The target is a putative sugar phosphatase of the HAD superfamily from Thermotogales.

Target sequence: MDNANQNLSEPYAELKEGAKERIKNCELFILDIDGTFYLSGKPFEGSRKFVDALGRLGKKLVFLTNNSNRTIESYINEFEEMGIKLGRNQIVTAGVATAEYLLEEFGPKRVYIVGTDDIKYEFQRVGHTVVEEDPEVVVVTFDKTLTYEKIKKATQFVSKGALFVVTNPDLNCPSSEGPLPDAGAIASAVRKASGVYPNIIFGKPEPKLIEMVIRHNNVGKNEACMVGDRLYTDILAGIQAGTWTVLVLTGEANMEQVQKSPIKPHLIAKDIGVLADILLGGI

Starting minibinder sequence: SRKERAFAQGEEHVRAGKELGLSASEFKPTANALSWVVTYAVPAEKYPPEARQAIDAFEDADPNDIDELIETFKDVVEAVKAAYDAL

Computed backbone of the complex, before any changes:
Amino acid sequence: MDNANQNLSEPYAELKEGAKERIKNCELFILDIDGTFYLSGKPFEGSRKFVDALGRLGKKLVFLTNNSNRTIESYINEFEEMGIKLGRNQIVTAGVATAEYLLEEFGPKRVYIVGTDDIKYEFQRVGHTVVEEDPEVVVVTFDKTLTYEKIKKATQFVSKGALFVVTNPDLNCPSSEGPLPDAGAIASAVRKASGVYPNIIFGKPEPKLIEMVIRHNNVGKNEACMVGDRLYTDILAGIQAGTWTVLVLTGEANMEQVQKSPIKPHLIAKDIGVLADILLGGI
Amino acid sequence: SRKERAFAQGEEHVRAGKELGLSASEFKPTANALSWVVTYAVPAEKYPPEARQAIDAFEDADPNDIDELIETFKDVVEAVKAAYDAL
């Protein structure tokens, strides 16, 4: 059998009474990608059905990822190869959303980026000036092109008063070759060396990304539903943003983890195909 | 409020770690996530030294030592909550 202690015997379970009906009435669905929509670039069986269901119902769909080193176009191209056409406003990454948040809150800034050329391009496209000296803001990202020079400059700039911003809190990204150091680990080096703490940290479970998506889509938080496979990122972020939440069991989480965790989703579905069935009125 | 809910979730996770006998690998991911969420409740520039010290101790805790992880995480929740209540 699939689980040692507790399997979901039904297609879904309501952990909050009435959640199913409220989720059916949501106008916006915010989805994690890996473990929720696809695994290693291969969509789950129900993933196409879910996209089609939302299209039929006139409901909005936005994908949300903690990635901070890719362009939006690279995601659009990846989904197009799977036969799914996305508009630029249907994919939100922690890296690009950080750029957008900074623009909305503070206007265009001179930014020093510990990051790839791709993420620097996205900051420029949004409206910031990417600089190598005298920045107003230091932004630390998941920088696979990291050098000692970048850590040194970031350290010195935050020590001189530049705003210290981190795109996501993740310490590592799992890979087949072992863990890859992520933005959180890089930011820790800058913090330890400078003695300066990050002023702003984005990325799930921090709710700001979800709050921005809700605002940009002109819906209320009670009309939005966060869907993901991890309790301590996806579900926690949704709860903190005040959305409805659906945990799927196609990725990291299982029922034992749900029972042991203080983080409780409003509804648990075996997969997003089950969620599509709920939305279409089949169950 | 969502801020008070985050502190309550932190307290519940401390209790679960002890009462359910969680391993370090079971405890740490949720503790890391909740530590970020509770620190969101207080602007970074308003942390007193005690809260900064608690955050540092949790980040520096041995990732394989469940007792140290529980104790330092508890200190984060308590210190940040005290800073929040003082606002």

The structures and binding effects described here may be plausible, but all are computed rather than measured.

The first variant carries Y40Q, in the binder's second helix, and its predicted affinity is higher than that of the starting design. The tyrosine rests against target E206, whereas the glutamine only grazes E206 and I201. Elsewhere, the backbone of binder R2 gains a hydrogen bond to target Q240. Direct contact at position 40 becomes lighter, so a reasonable inference is that a flexible amide is easier to accommodate here than a bulky ring. This variant becomes the incumbent, the best design so far and the basis for further edits.

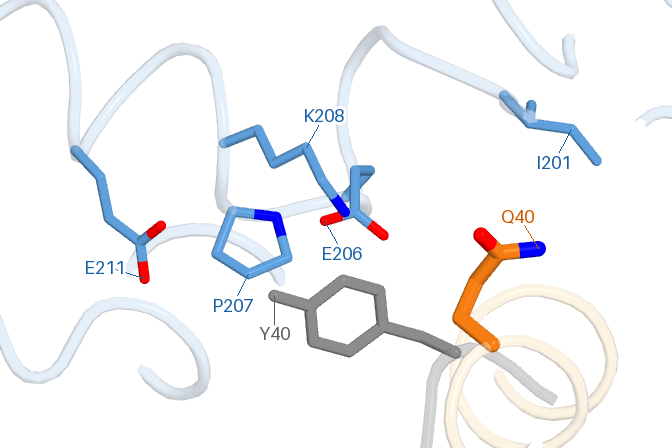
Y40Q, with the old side chain in gray, the new one in orange, and target I201, E206, P207, K208 and E211 in blue. These views use one predicted model apiece and draw its polar contacts as dashes; the text counts only contacts that most of the models share.

D60Y, in the third helix, lowers predicted affinity. The aspartate forms a salt bridge with target K192, while the uncharged tyrosine simply lies against that lysine. Binder E59 picks up a bridge to K192, and a hydrogen bond from binder R5 to the backbone of target Q240 replaces the one from R2. These rearrangements apparently fail to make up for a well-placed negative charge, and D60 stays.

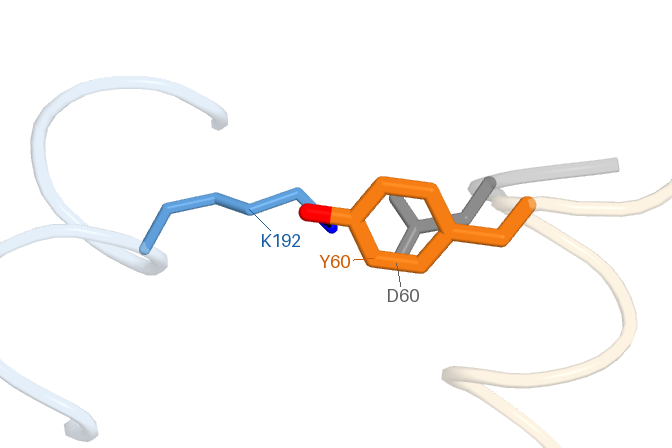
D60Y beside target K192.

With Q40N, predicted affinity is essentially unchanged. Asparagine, shorter by a methylene group, turns the glutamine's glancing contacts into hydrogen bonds with target E206 and the backbone of target I201. New hydrogen bonds need not bring a net gain, since polar groups give up bonds to water to form them. Either amide seems acceptable, and the incumbent keeps glutamine.

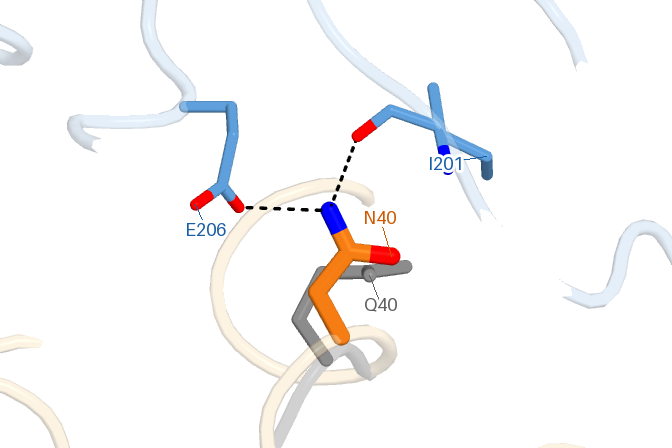
Q40N with target I201 and E206.

D56E also leaves predicted affinity about where it was. In the third helix, the aspartate pairs with target R191 and hydrogen bonds to target Y197. The longer glutamate keeps the salt bridge but not the hydrogen bond. Binder Y47 also loses its contact with Y197, and binder E59 its hydrogen bond to target S188. The result suggests that the charge pairing matters more than these finer details. The edit is not carried forward.

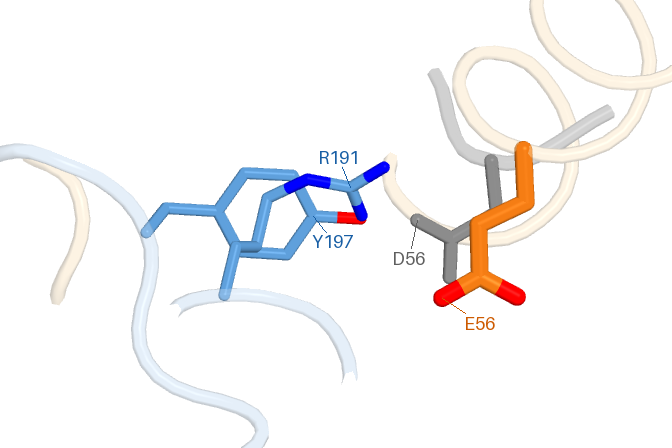
D56E with target R191 and Y197.

In the first helix, E12A makes no appreciable difference to predicted affinity. The glutamate leans on target P262, which alanine scarcely reaches, and binder T30 loses its contact with the same proline. A proline offers no charge for glutamate to pair with, which may be why this side chain is dispensable. The incumbent retains E12.

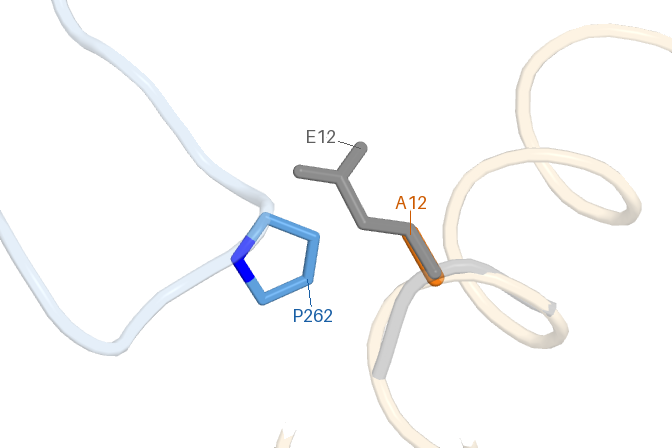
E12A next to target P262.

Predicted affinity is much lower with L22D, in the loop between the first two helices. Leucine lies against target K260, while aspartate hardly meets it. An acid near a lysine looks attractive on paper, but no salt bridge appears. Much of a lysine side chain is hydrocarbon, so the edit probably removes useful nonpolar contact and leaves a charge without a good partner. L22 is kept.

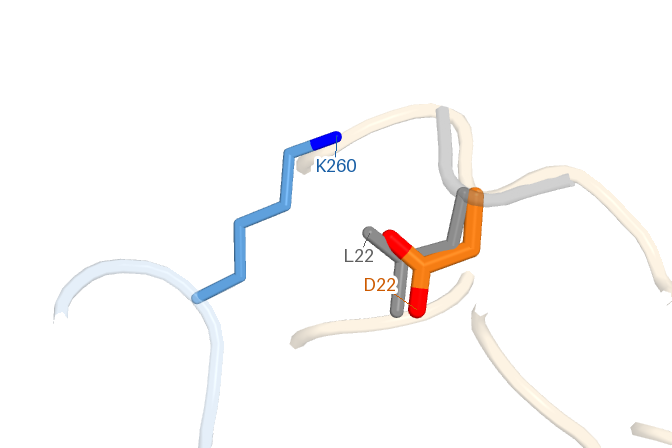
L22D beside target K260.

W36V, in the second helix, raises predicted affinity. Tryptophan contacts target P169 and I201, and valine keeps only the contact with P169. Binder Q40, a helical turn away, now hydrogen bonds to the backbone of I201, while the backbone of binder R2 loses its bond to target Q240. Removing the large ring may let this stretch of helix settle more comfortably against the target. The incumbent is now W36V+Y40Q.

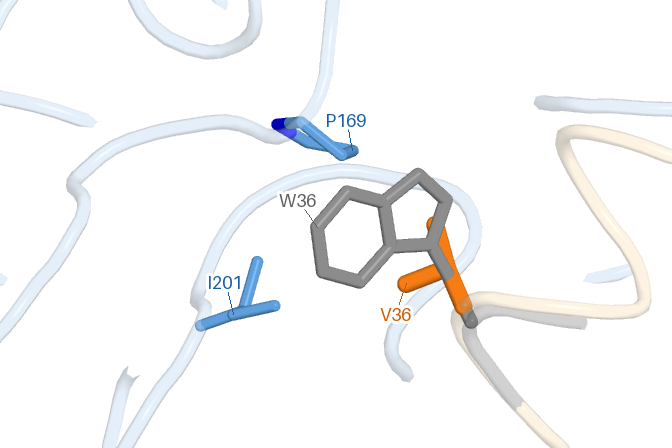
W36V with target P169 and I201.

At the neighboring position, V37W gives lower predicted affinity. Valine nestles among target P205, L236 and Q240. Tryptophan keeps L236 and Q240 but loses P205. Although binder V36 gains contact with target I201, binder R5 loses its hydrogen bond to the backbone of target I239, and binder T30 comes away from target P262. These scattered changes suggest that the ring is too large for the site and shifts the binder. Valine remains.

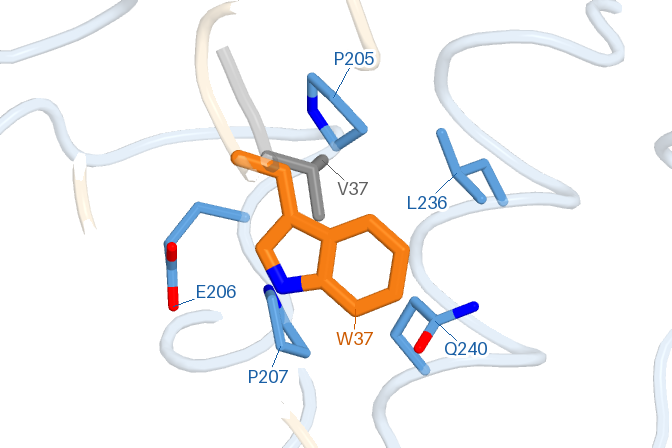
V37W among target P205, E206, P207, L236 and Q240.

The N32R variant is level with the incumbent in predicted affinity. From the second helix, asparagine only brushes target L171. Arginine extends along that leucine and hydrogen bonds to the backbone of target P169. The cost of ordering a long, flexible side chain may cancel what these contacts offer, and the edit is set aside.

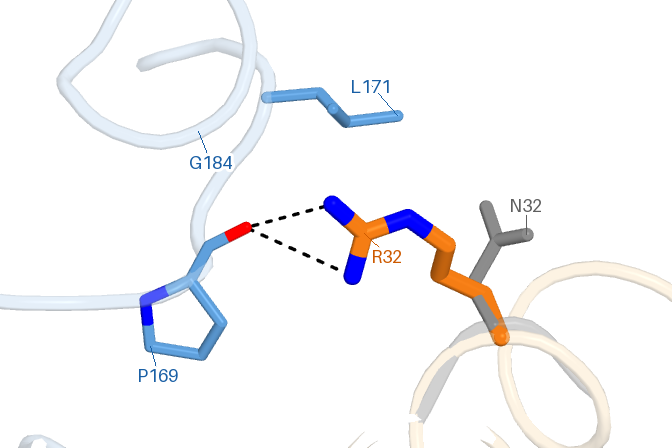
N32R near target P169, L171 and G184.

V36A brings predicted affinity down. Alanine still contacts target P169, as valine does, but the adjacent binder V37 loses its contact with target L236. Valine is therefore favored over both a larger and a smaller residue. Position 36 seems to need enough nonpolar bulk to support the local fit without crowding it, and V36 stays.

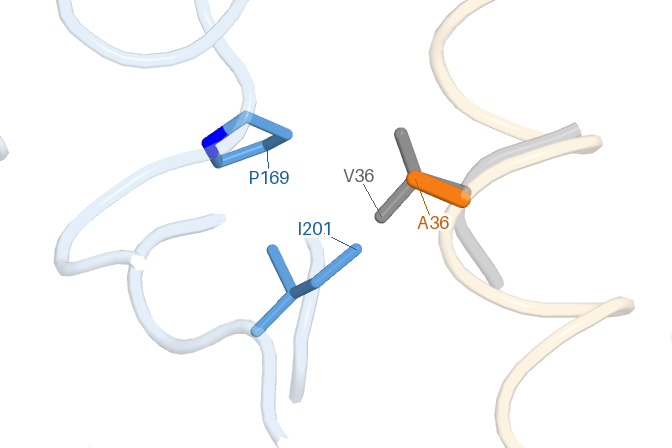
V36A with target P169 and I201.

For A16L, in the first helix, predicted affinity is higher. Alanine makes only faint contact with target K260, whereas leucine reaches across to lie against target S261 and P262. The larger nonpolar side chain probably covers surface that alanine leaves open, with the proline ring as a suitable partner. The gain comes despite the loss of the hydrogen bond from binder R5 to the backbone of target I239. The incumbent becomes A16L+W36V+Y40Q.

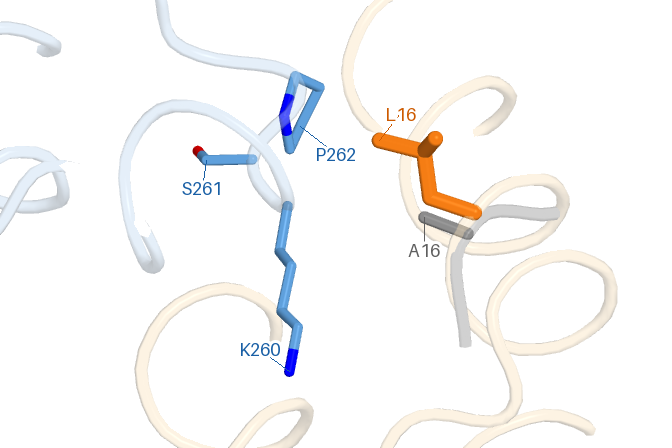
A16L with target K260, S261 and P262.

N32R, now made with L16 in place, again has little effect on predicted affinity. As before, arginine replaces a slight touch on target L171 with fuller contact and a hydrogen bond to the backbone of target P169. This time binder E59 also loses its hydrogen bond to target S188. A neutral outcome in both backgrounds suggests that the extra reach is worth little, and N32 is retained.

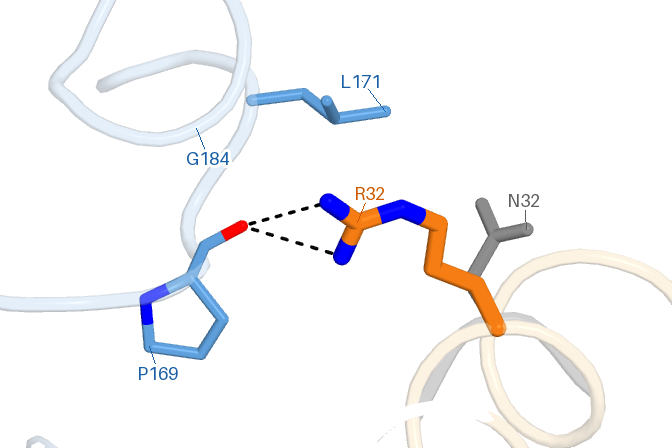
N32R alongside target P169, L171 and G184.

Predicted affinity holds steady with Q9K. This first-helix glutamine skims target L236, I239, Q240, P262 and I263. Lysine concentrates on P262, resting against it and hydrogen bonding to its backbone, while binder R5 gains a hydrogen bond to the backbone of target Q240. Exchanging diffuse contact for a more focused one appears to be an even trade, so the incumbent keeps Q9.

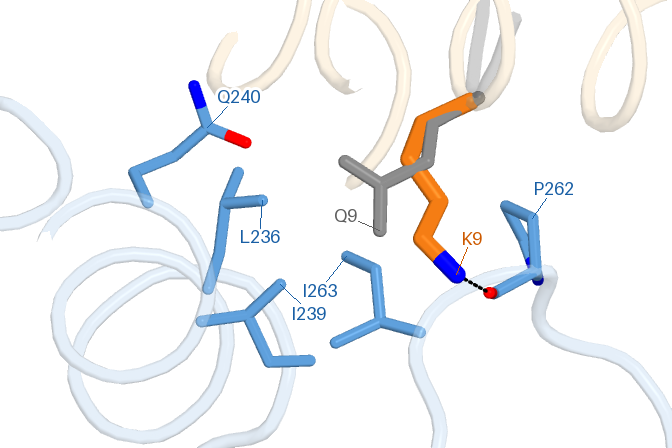
Q9K among target L236, I239, Q240, P262 and I263.

R2S, at the start of the first helix, leaves predicted affinity much the same. Arginine contacts target P207 and Q240 and forms a salt bridge with target E211, but it also sits near the positive charge of target K208. Serine stays against target Q240 and hydrogen bonds to it through its own backbone, and binder R5 regains its bond to the backbone of target I239. The lost attraction may be balanced by these bonds and by relief from repulsion. The edit is not adopted.

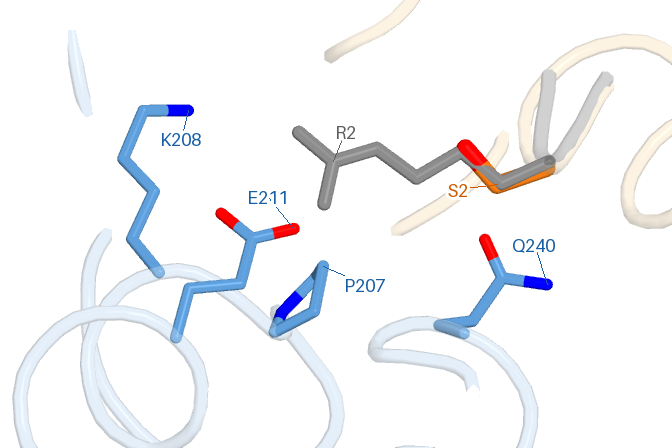
R2S with target P207, K208, E211 and Q240.

Q40Y restores the binder's starting residue, and predicted affinity falls. In the incumbent, glutamine sits against target I201 and hydrogen bonds to its backbone. Tyrosine contacts target P198 and I201 without that bond, and binder A44 loses its contact with target Y197. The ring is disfavored here as it is in the starting design, where it has different contacts, which supports the inference that a smaller amide fits better. Glutamine stays.

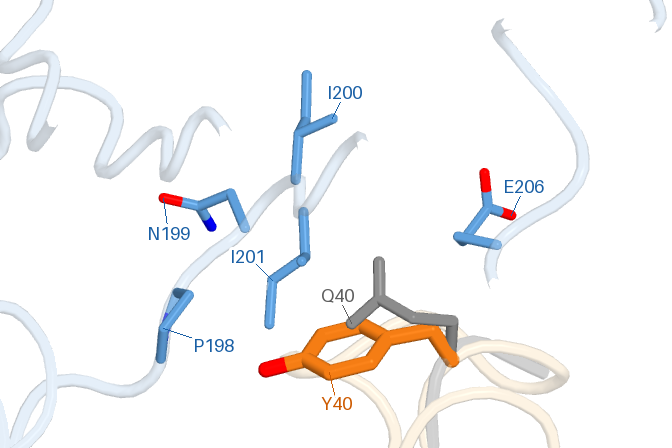
Q40Y with target P198, N199, I200, I201 and E206.

The best design overall is A16L+W36V+Y40Q. Its predicted affinity is much higher than that of the starting design, and its interface is modelled with confidence.

Final sequence: SRKERAFAQGEEHVRLGKELGLSASEFKPTANALSVVVTQAVPAEKYPPEARQAIDAFEDADPNDIDELIETFKDVVEAVKAAYDAL

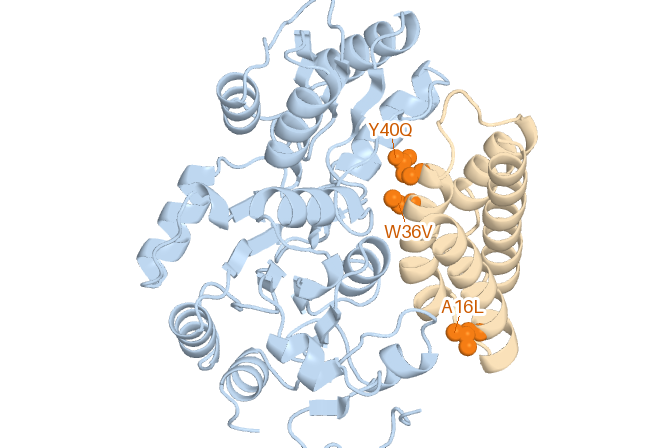
The whole final complex, with the target in pale blue, the binder in pale orange and the side chains changed by A16L+W36V+Y40Q as orange spheres.

Against this target, the predictions favor nonpolar side chains of moderate size. Leucine at binder position 16 covers target S261 and P262, while leucines at 20 and 22 lie against target K260. In the second helix, valine at 36 meets target P169, and valine at 37 fits among target P205, L236 and Q240. Position 40 is best served by an amide, glutamine or asparagine, within reach of the backbone of target I201. Binder P29 and A33 against target Y232, and binder L34 against target L236, extend this face, though no variant tests them.

On the third helix, the predictions favor aspartate at 60 opposite target K192 and accept either acid at 56 opposite target R191. The salt bridges from binder E59 to target R191 and from binder E26 to target K260 are modelled but untested. Binder positions 2, 9, 12 and 32 tolerate the edits tried, even when contacts appear or vanish. What the predictions disfavor is a large aromatic ring at 36, 37 or 40, trimming 36 to alanine, replacing the acid at 60 with tyrosine and, most strongly, aspartate in place of the leucine at 22.